# Substitutions in a minibinder against a CinA C-terminal domain-containing protein

The target was a CinA C-terminal domain-containing protein from Paraburkholderia.

Target sequence: MNISKQIVGYLRSRSLVLASIETCTAGAITGMLADVASVAGCLDVGVVAHTSAALAGLPGAAGSAQPDEPLARALAEALLAQRAGHANVVLASIGWLTPEQERSVSAAHCFAWACLQGDQVVSASETVLFSGRRAEFKRSIARRALLGLPRFVDAFAS

Starting binder: DIEKYFKKVDKEIDEAGGDPKKKKKLVKKVLKLLKKYKPKTIKEKNEYRDLVDLFNIIVNFYVGSGEKDDEDKKILKEAKKFLKKN

The two are predicted to dock like this:
């Protein structure tokens, strides 16, 4: 399912500029959008933490590398604050694959989305169970992260 | 088979472009599919959720297009009701 044009269209229609944090998807989230011709002005920064130590060292992690919803929310809220004036919506996609999981297993992955509503930071988070091979896994995670973003933003548009 | 439905949706989104009539037809077709299909596996449930979220985006673009007649308003009411439930 090709969602890239739909997500970029959504970002543009709402004047949204996305910053992201991801782990095992290794840049697939920004990569999925980057090939859309109209993406200019919709992307700020993509952070990829390749290791638990790198993840724990990011602003908002407070030394935690536990891939859960509280960490995902903390990372997303911290990046939103750090990128004030440059990005106005953030997504975080946190989770790891083991070598065994590369074959065909289920793994839980945590997402968070954050934006400003007036002066107040709002956020949501979700844990999703995925199954499949590593390549399908990364694609499925990246798609889920991006499709959750309009659902999140629309929940606070009134 | 939900994968076949996803491919059809992708093709029809591209074909609709900015045409309000094709967007209306697309909304009706995707809504009918979403009401009818019952996902069972982890993969199918995730793909179904993805399609619901994509449908929300499609409906939002349809809301923003042109003047709406009584049929359009009925379709939008049904789509919004489904999205609230899901």
């Amino acid at each position: 399912m090709n969602i890239s044009k739909q997500i970029v269209g959504y970002l543009r229609s709402r004047s949204l500029v996305l910053a992201s944090i991801e782990t095992c998807t290794a840049g697939a989230i920004t990569g999925m959008l980057a090939d859309v011709a109209s993406v200019a002005g919709c992307l700020d920064v993509g952070v990829v933490a390749h290791t638990s130590a790198a993840l724990a060292g990011l602003p908002g992690a407070a030394g935690s590398a536990q891939p859960d919803e509280p960490l995902a929310r903390a990372l997303a809220e911290a990046l939103l604050a750090q990128r004030a004036g440059h990005a106005n919506v953030v997504l975080a996609s946190i989770g790891w694959l083991t070598p065994e999981q590369e074959r065909s297993v289920s793994a839980a992955h945590c997402f968070a989305w954050a934006c400003l509503q007036g002066d107040q930071v709002v956020s949501a988070s979700e844990t999703v169970l995925f199954s499949g091979r590593r390549a399908e896994f990364k694609r499925s995670i990246a798609r889920r992260a991006l499709l959750g973003l309009p659902r999140f933003v629309d929940a606070f548009a009134s | 088979d939900i994968e076949k439905y996803f491919k059809k949706v992708d093709k029809e989104i591209d074909e609709a472009g900015g045409d309000p009539k094709k967007k209306k037809k697309l909304v009706k077709k995707v809504l009918k599919l979403l009401k009818k299909y019952k996902p069972k596996t982890i993969k199918e449930k995730n793909e179904y959720r993805d399609l619901v979220d994509l449908f929300n985006i499609i409906v939002n673009f349809y809301v923003g297009s042109g003047e709406k007649d009584d049929e359009d308003k009925k379709i939008l009411k049904e789509a919004k009701k489904f999205l609230k439930k899901n």

All structures and binding outcomes here were computed, not measured.

## R49N and I57V

In the R49N/I57V variant, predicted target binding was preserved, and the starting design remained the parent. On binder helix 3, Arg49 had lain against the target's Arg144, close to like charges there and at Arg151. Asn49 removed that potential repulsion but only grazed Arg144, so gain and loss may have cancelled. Val57 kept isoleucine's contact with target Pro150.

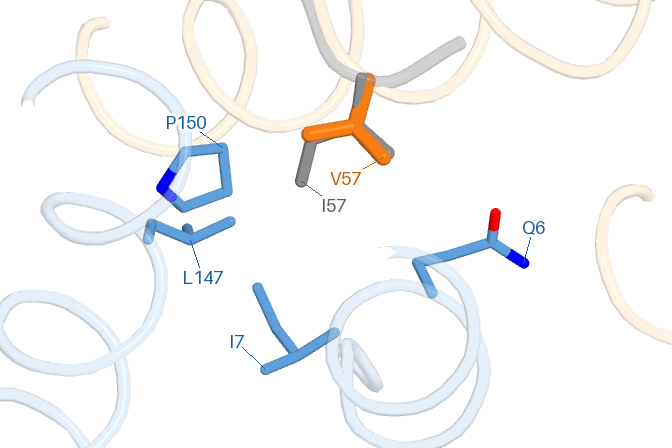
Binder I57V near target Gln6, Ile7, Leu147 and Pro150, with the old side chain gray, the new one orange and target residues blue. Dashes in these pictures mark polar contacts in a single prediction; a bond that most other predictions lack is treated as absent in the text.

## D10E

Taken on its own, D10E appeared to favor binding in the prediction, and this variant became the parent. Asp10, on helix 1, had touched target Met1 and hydrogen-bonded to the Asn2 backbone. Glu10 lay against both Asn2 and Ile3 and bonded to their backbones. Its extra methylene probably let the carboxylate reach the free amides at the start of that target helix. Binder Phe6 also exchanged Met1 for Ile3 and Arg143, and binder Glu3 gained a salt bridge to Arg143.

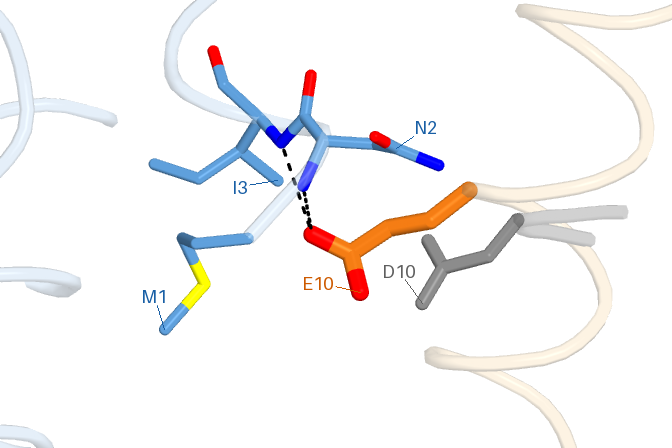
Binder D10E beside target Met1, Asn2 and Ile3.

## D53S

The D53S change seemed to hurt predicted binding and was dropped. Asp53, on helix 3, had rested against target Leu147 and Arg151, forming a salt bridge with the latter. Ser53 kept the Leu147 contact and hydrogen-bonded to Arg151, but a neutral hydroxyl was presumably a poor replacement for a carboxylate on this arginine-rich surface.

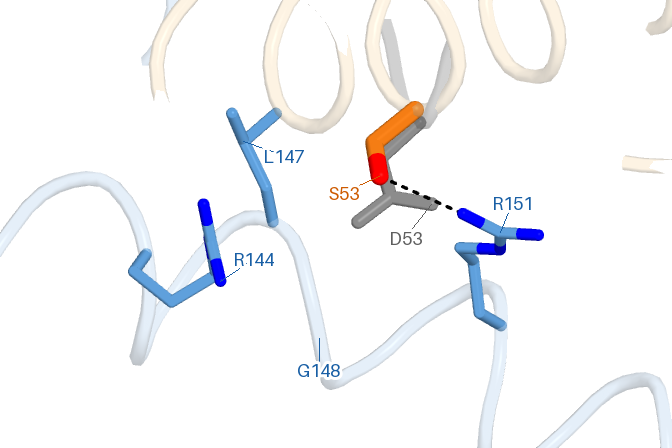
Binder D53S with target Arg144, Leu147, Gly148 and Arg151.

## N46S and L54I

With N46S and L54I, predicted binding was greatly diminished, and the parent was retained. Asn46, on helix 3, had hydrogen-bonded to the backbone of target Leu129, in a strand; the shorter serine merely brushed Val128. Ile54 made fuller contact than leucine, meeting target Met1, Ile3 and Leu147, while binder Phe6 lost Ile3 and Leu147. Either the missing hydrogen bond or this repacking could have been responsible.

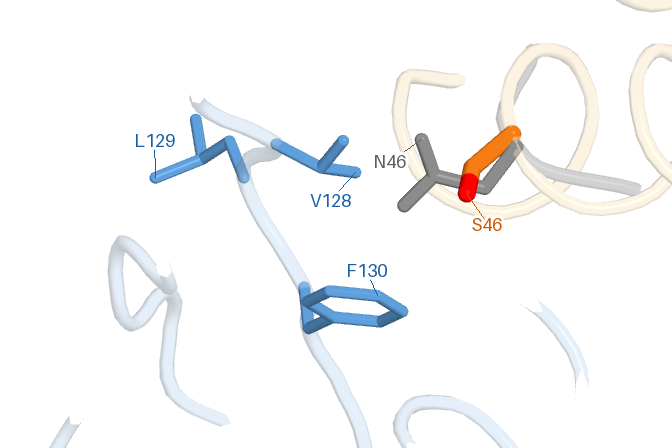
Binder N46S beside target Val128, Leu129 and Phe130.

## E47Y

By itself, E47Y appeared to be binding-neutral in the model and was not kept. Glu47, on helix 3, had hardly reached target Arg143, whereas tyrosine lay against it and formed a hydrogen bond. Binder Glu3 lost its salt bridge to that arginine, so one partner may simply have replaced another.

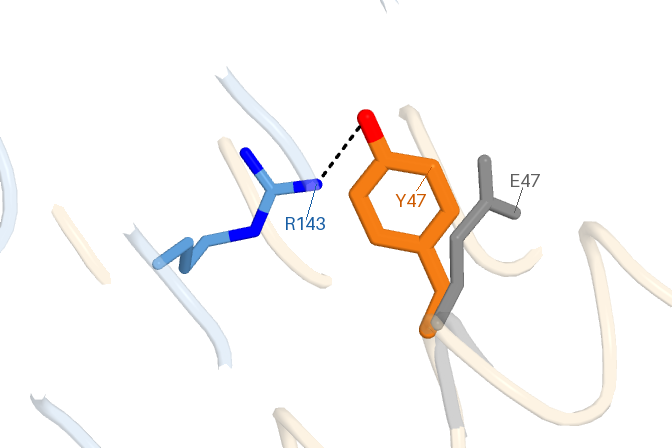
Binder E47Y next to target Arg143.

## D50E and N60H

The D50E and N60H changes seemed to do nothing overall for predicted binding, and the parent stood. Asp50, on helix 3, had formed salt bridges with target Arg143 and Arg144; glutamate kept only the first, while still touching Leu147. Further along, His60 traded asparagine's hydrogen bond to target Asp154 for one to Ser13, plus contact with Tyr10 and Arg14. The two effects could not be separated.

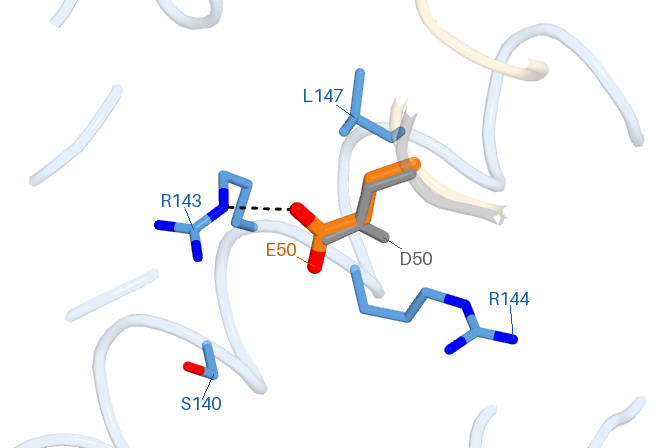
Binder D50E among target Ser140, Arg143, Arg144 and Leu147.

## I13N

The I13N variant preserved predicted binding and was not carried forward. Ile13, on helix 1, had leaned against target Gln6, which asparagine scarcely reached. That contact apparently contributed little.

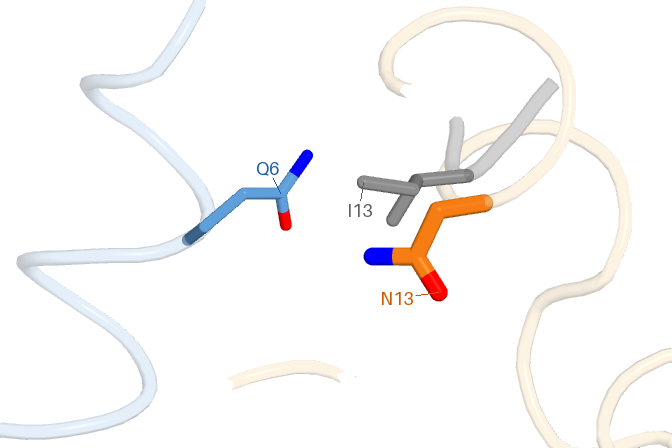
Binder I13N beside target Gln6.

## F6I

On its own, F6I appeared to disfavor binding in the model, so Phe6 stayed. Its ring had reached from helix 1 to target Ile3, Arg143 and Leu147, whereas isoleucine kept only a glancing contact with Arg143. The shorter, branched side chain probably could not span this patch.

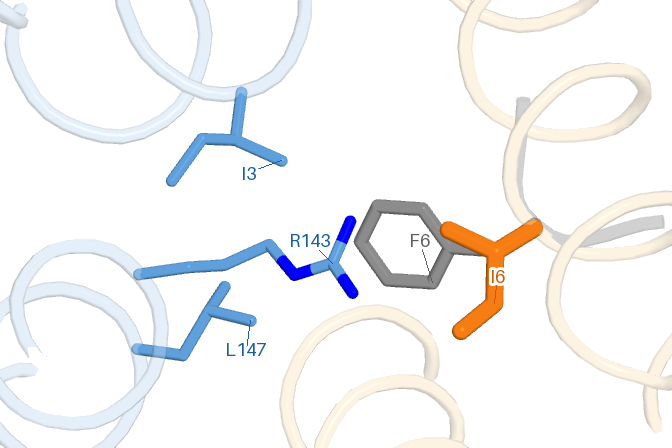
Binder F6I facing target Ile3, Arg143 and Leu147.

## E47F

The E47F change seemed to make no difference to predicted binding and was set aside. Like tyrosine, phenylalanine lay against target Arg143, which Glu47 had only skimmed, and binder Glu3 again lost its salt bridge. With or without a hydroxyl, a ring here brought no net gain.

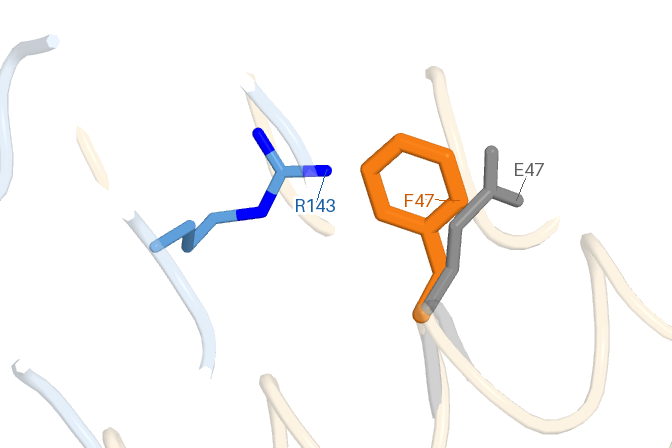
Binder E47F next to target Arg143.

## F61N

With F61N, predicted binding was preserved, leaving the parent unchanged. Phe61, on helix 3, had covered target Gln6 and Gly9. Asparagine hydrogen-bonded to Gln6 instead, and binder Ile57 gained contact with that glutamine, which may have offset the loss of the ring.

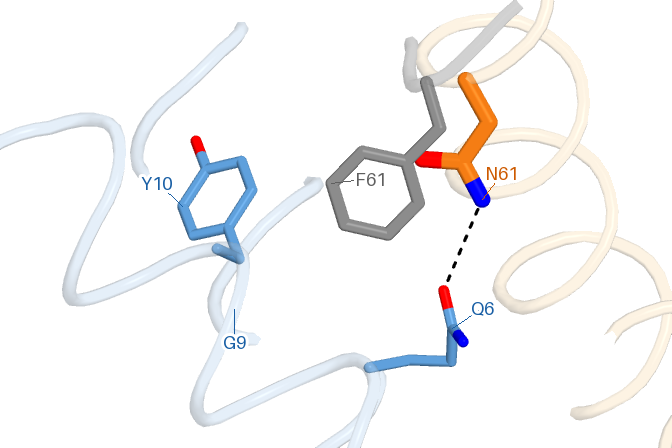
Binder F61N near target Gln6, Gly9 and Tyr10.

## F6L

Taken alone, F6L appeared to disfavor predicted binding and was discarded. Leucine touched target Met1 instead of Ile3, Arg143 and Leu147, and binder Glu10 lost its hydrogen bond and packing with Ile3. Together with F6I, this suggested that hydrophobicity was not enough and that the ring's reach or flatness mattered.

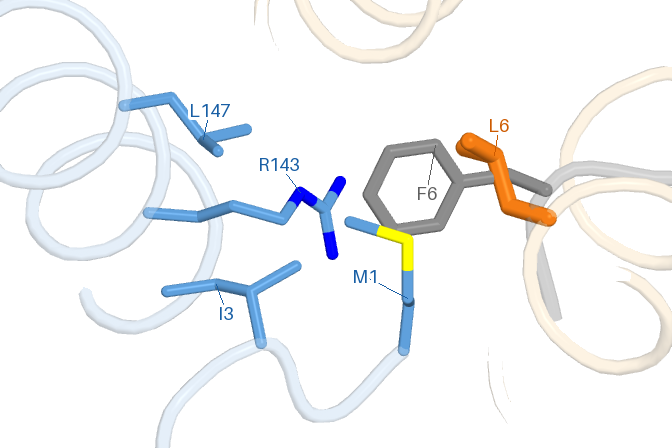
Binder F6L with target Met1, Ile3, Arg143 and Leu147.

## I13L and G64M

The I13L and G64M changes together seemed to help predicted binding, and the variant became the parent, with Glu10 retained. Leu13 met target Gln6 much as isoleucine had. Gly64, on helix 3, had made no consistent contact, but methionine reached target Ser13, and binder Phe61 added contact with Tyr10. This extension of the interface was a plausible source of the gain, although neither substitution was tested alone.

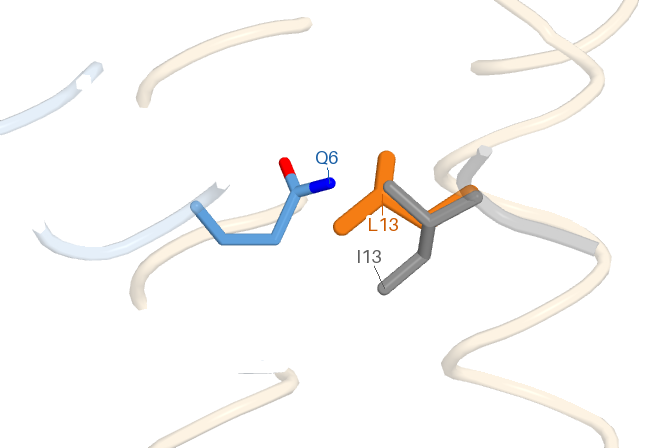
Binder I13L beside target Gln6.

## F55V and N60S

In the F55V/N60S variant, predicted binding was diminished, and neither substitution was kept. In this parent, Asn60 had hydrogen-bonded to target Arg14 and Asp154; serine held only Arg14, and binder Phe61 lost contact with Gln6. Position 55 had no persistent target contact with either side chain, but the smaller valine could have disturbed the binder's own packing, so the cause remained uncertain.

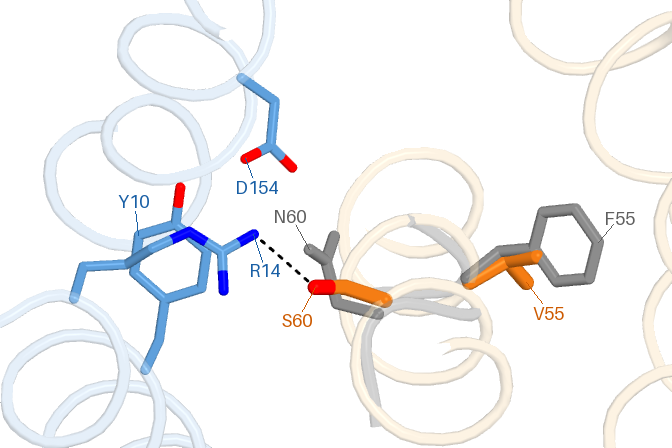
Binder N60S and F55V, shown with target Tyr10, Arg14 and Asp154.

## E3Q and E47N

Taken together, E3Q and E47N appeared to be binding-neutral in the prediction, and the parent stayed. On helix 1, Gln3 gave up glutamate's salt bridge to target Arg143, while Asn47 gained a hydrogen bond to it. As with the aromatics at position 47, changing this arginine's partner seemed to matter little.

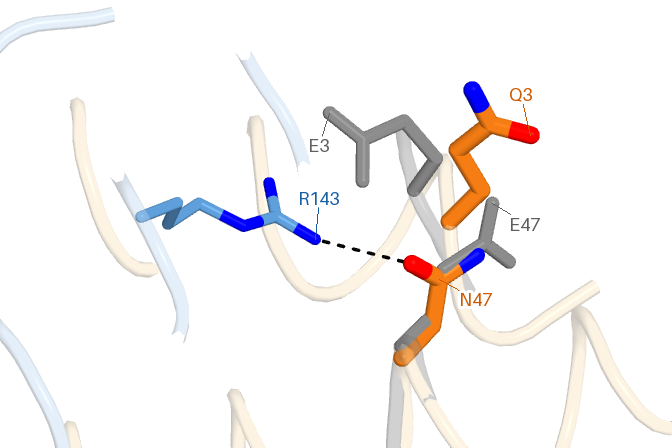
Binder E3Q and E47N around target Arg143.

## F6Y and L54M

The F6Y and L54M pair seemed to leave predicted binding unchanged and was not adopted. Tyr6 kept target Arg143 and Leu147 but lost Ile3, which Met54 picked up in place of leucine's faint contact with Leu147. Binder Glu10 also lost its hydrogen bond to Asn2. The result fitted a preference for a ring at position 6, though methionine may have compensated.

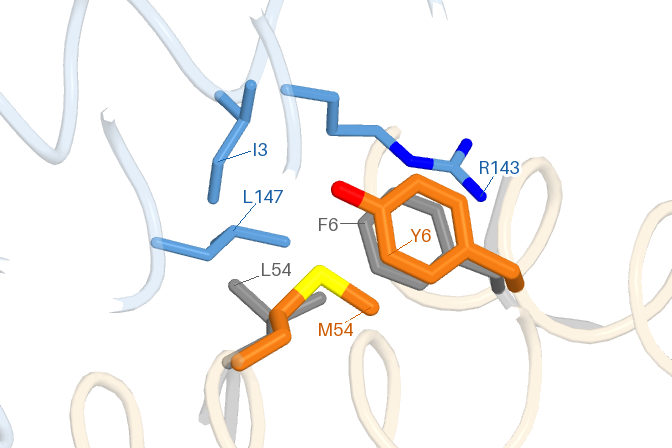
Binder F6Y and L54M with target Ile3, Arg143 and Leu147.

## E10K and D53F

With E10K and D53F, predicted binding was greatly diminished, and the variant was rejected. No reliable bound arrangement emerged, so its contacts could not be read. Lysine replaced the carboxylate that had bonded to the target's Asn2 and Ile3 backbone, and phenylalanine replaced the one paired with Arg151. Both losses were plausibly costly, but their shares were unknown.

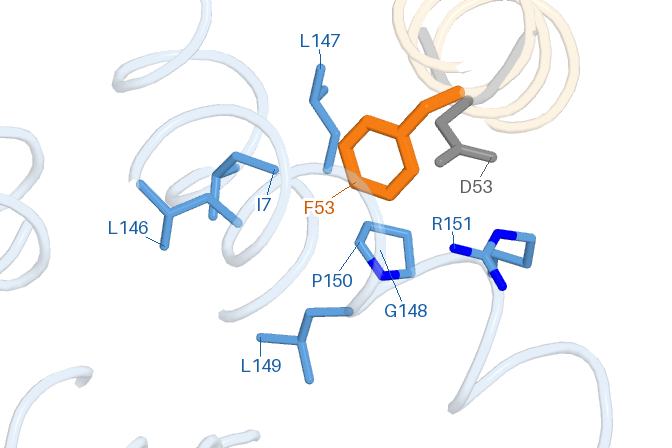
Binder D53F, with the variant laid onto the parent's pose, near target Ile7 and Leu146 through Arg151.

## The final design

The best design overall carried D10E, I13L and G64M. It was predicted to bind far better than the starting design, with a confidently modelled interface.

Final binder: DIEKYFKKVEKELDEAGGDPKKKKKLVKKVLKLLKKYKPKTIKEKNEYRDLVDLFNIIVNFYVMSGEKDDEDKKILKEAKKFLKKN

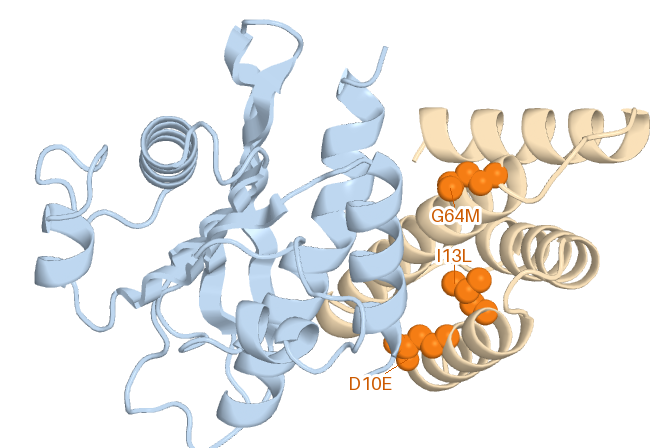
The final complex, with the target pale blue, the binder pale orange and side chains that differ from the start as orange spheres.

## What this target wants from a binder

On binder helix 1, the predictions favored glutamate at position 10, bonding to the target's Asn2 and Ile3 backbone, and an aromatic ring at position 6, against Arg143 and Leu147. On helix 3, they favored a carboxylate at position 53 for target Arg151. Asp50 paired with target Arg143 and Arg144, and glutamate there was tolerated alongside N60H.

With less certainty, because the evidence came from paired substitutions, the models favored Asn46 for reaching the target's Leu129 backbone, Asn60 or histidine for the region around Arg14, and Met64, introduced with Leu13, for contact with Ser13. Binder positions 3, 13, 47, 49, 57 and 61 accepted alternatives with little predicted change, sometimes as part of a pair.

The predictions argued against isoleucine or leucine at position 6, serine at position 53, and the pairs N46S/L54I, F55V/N60S and E10K/D53F. They also gave no net reward for new contacts with target Arg143 that came with the loss of an existing one.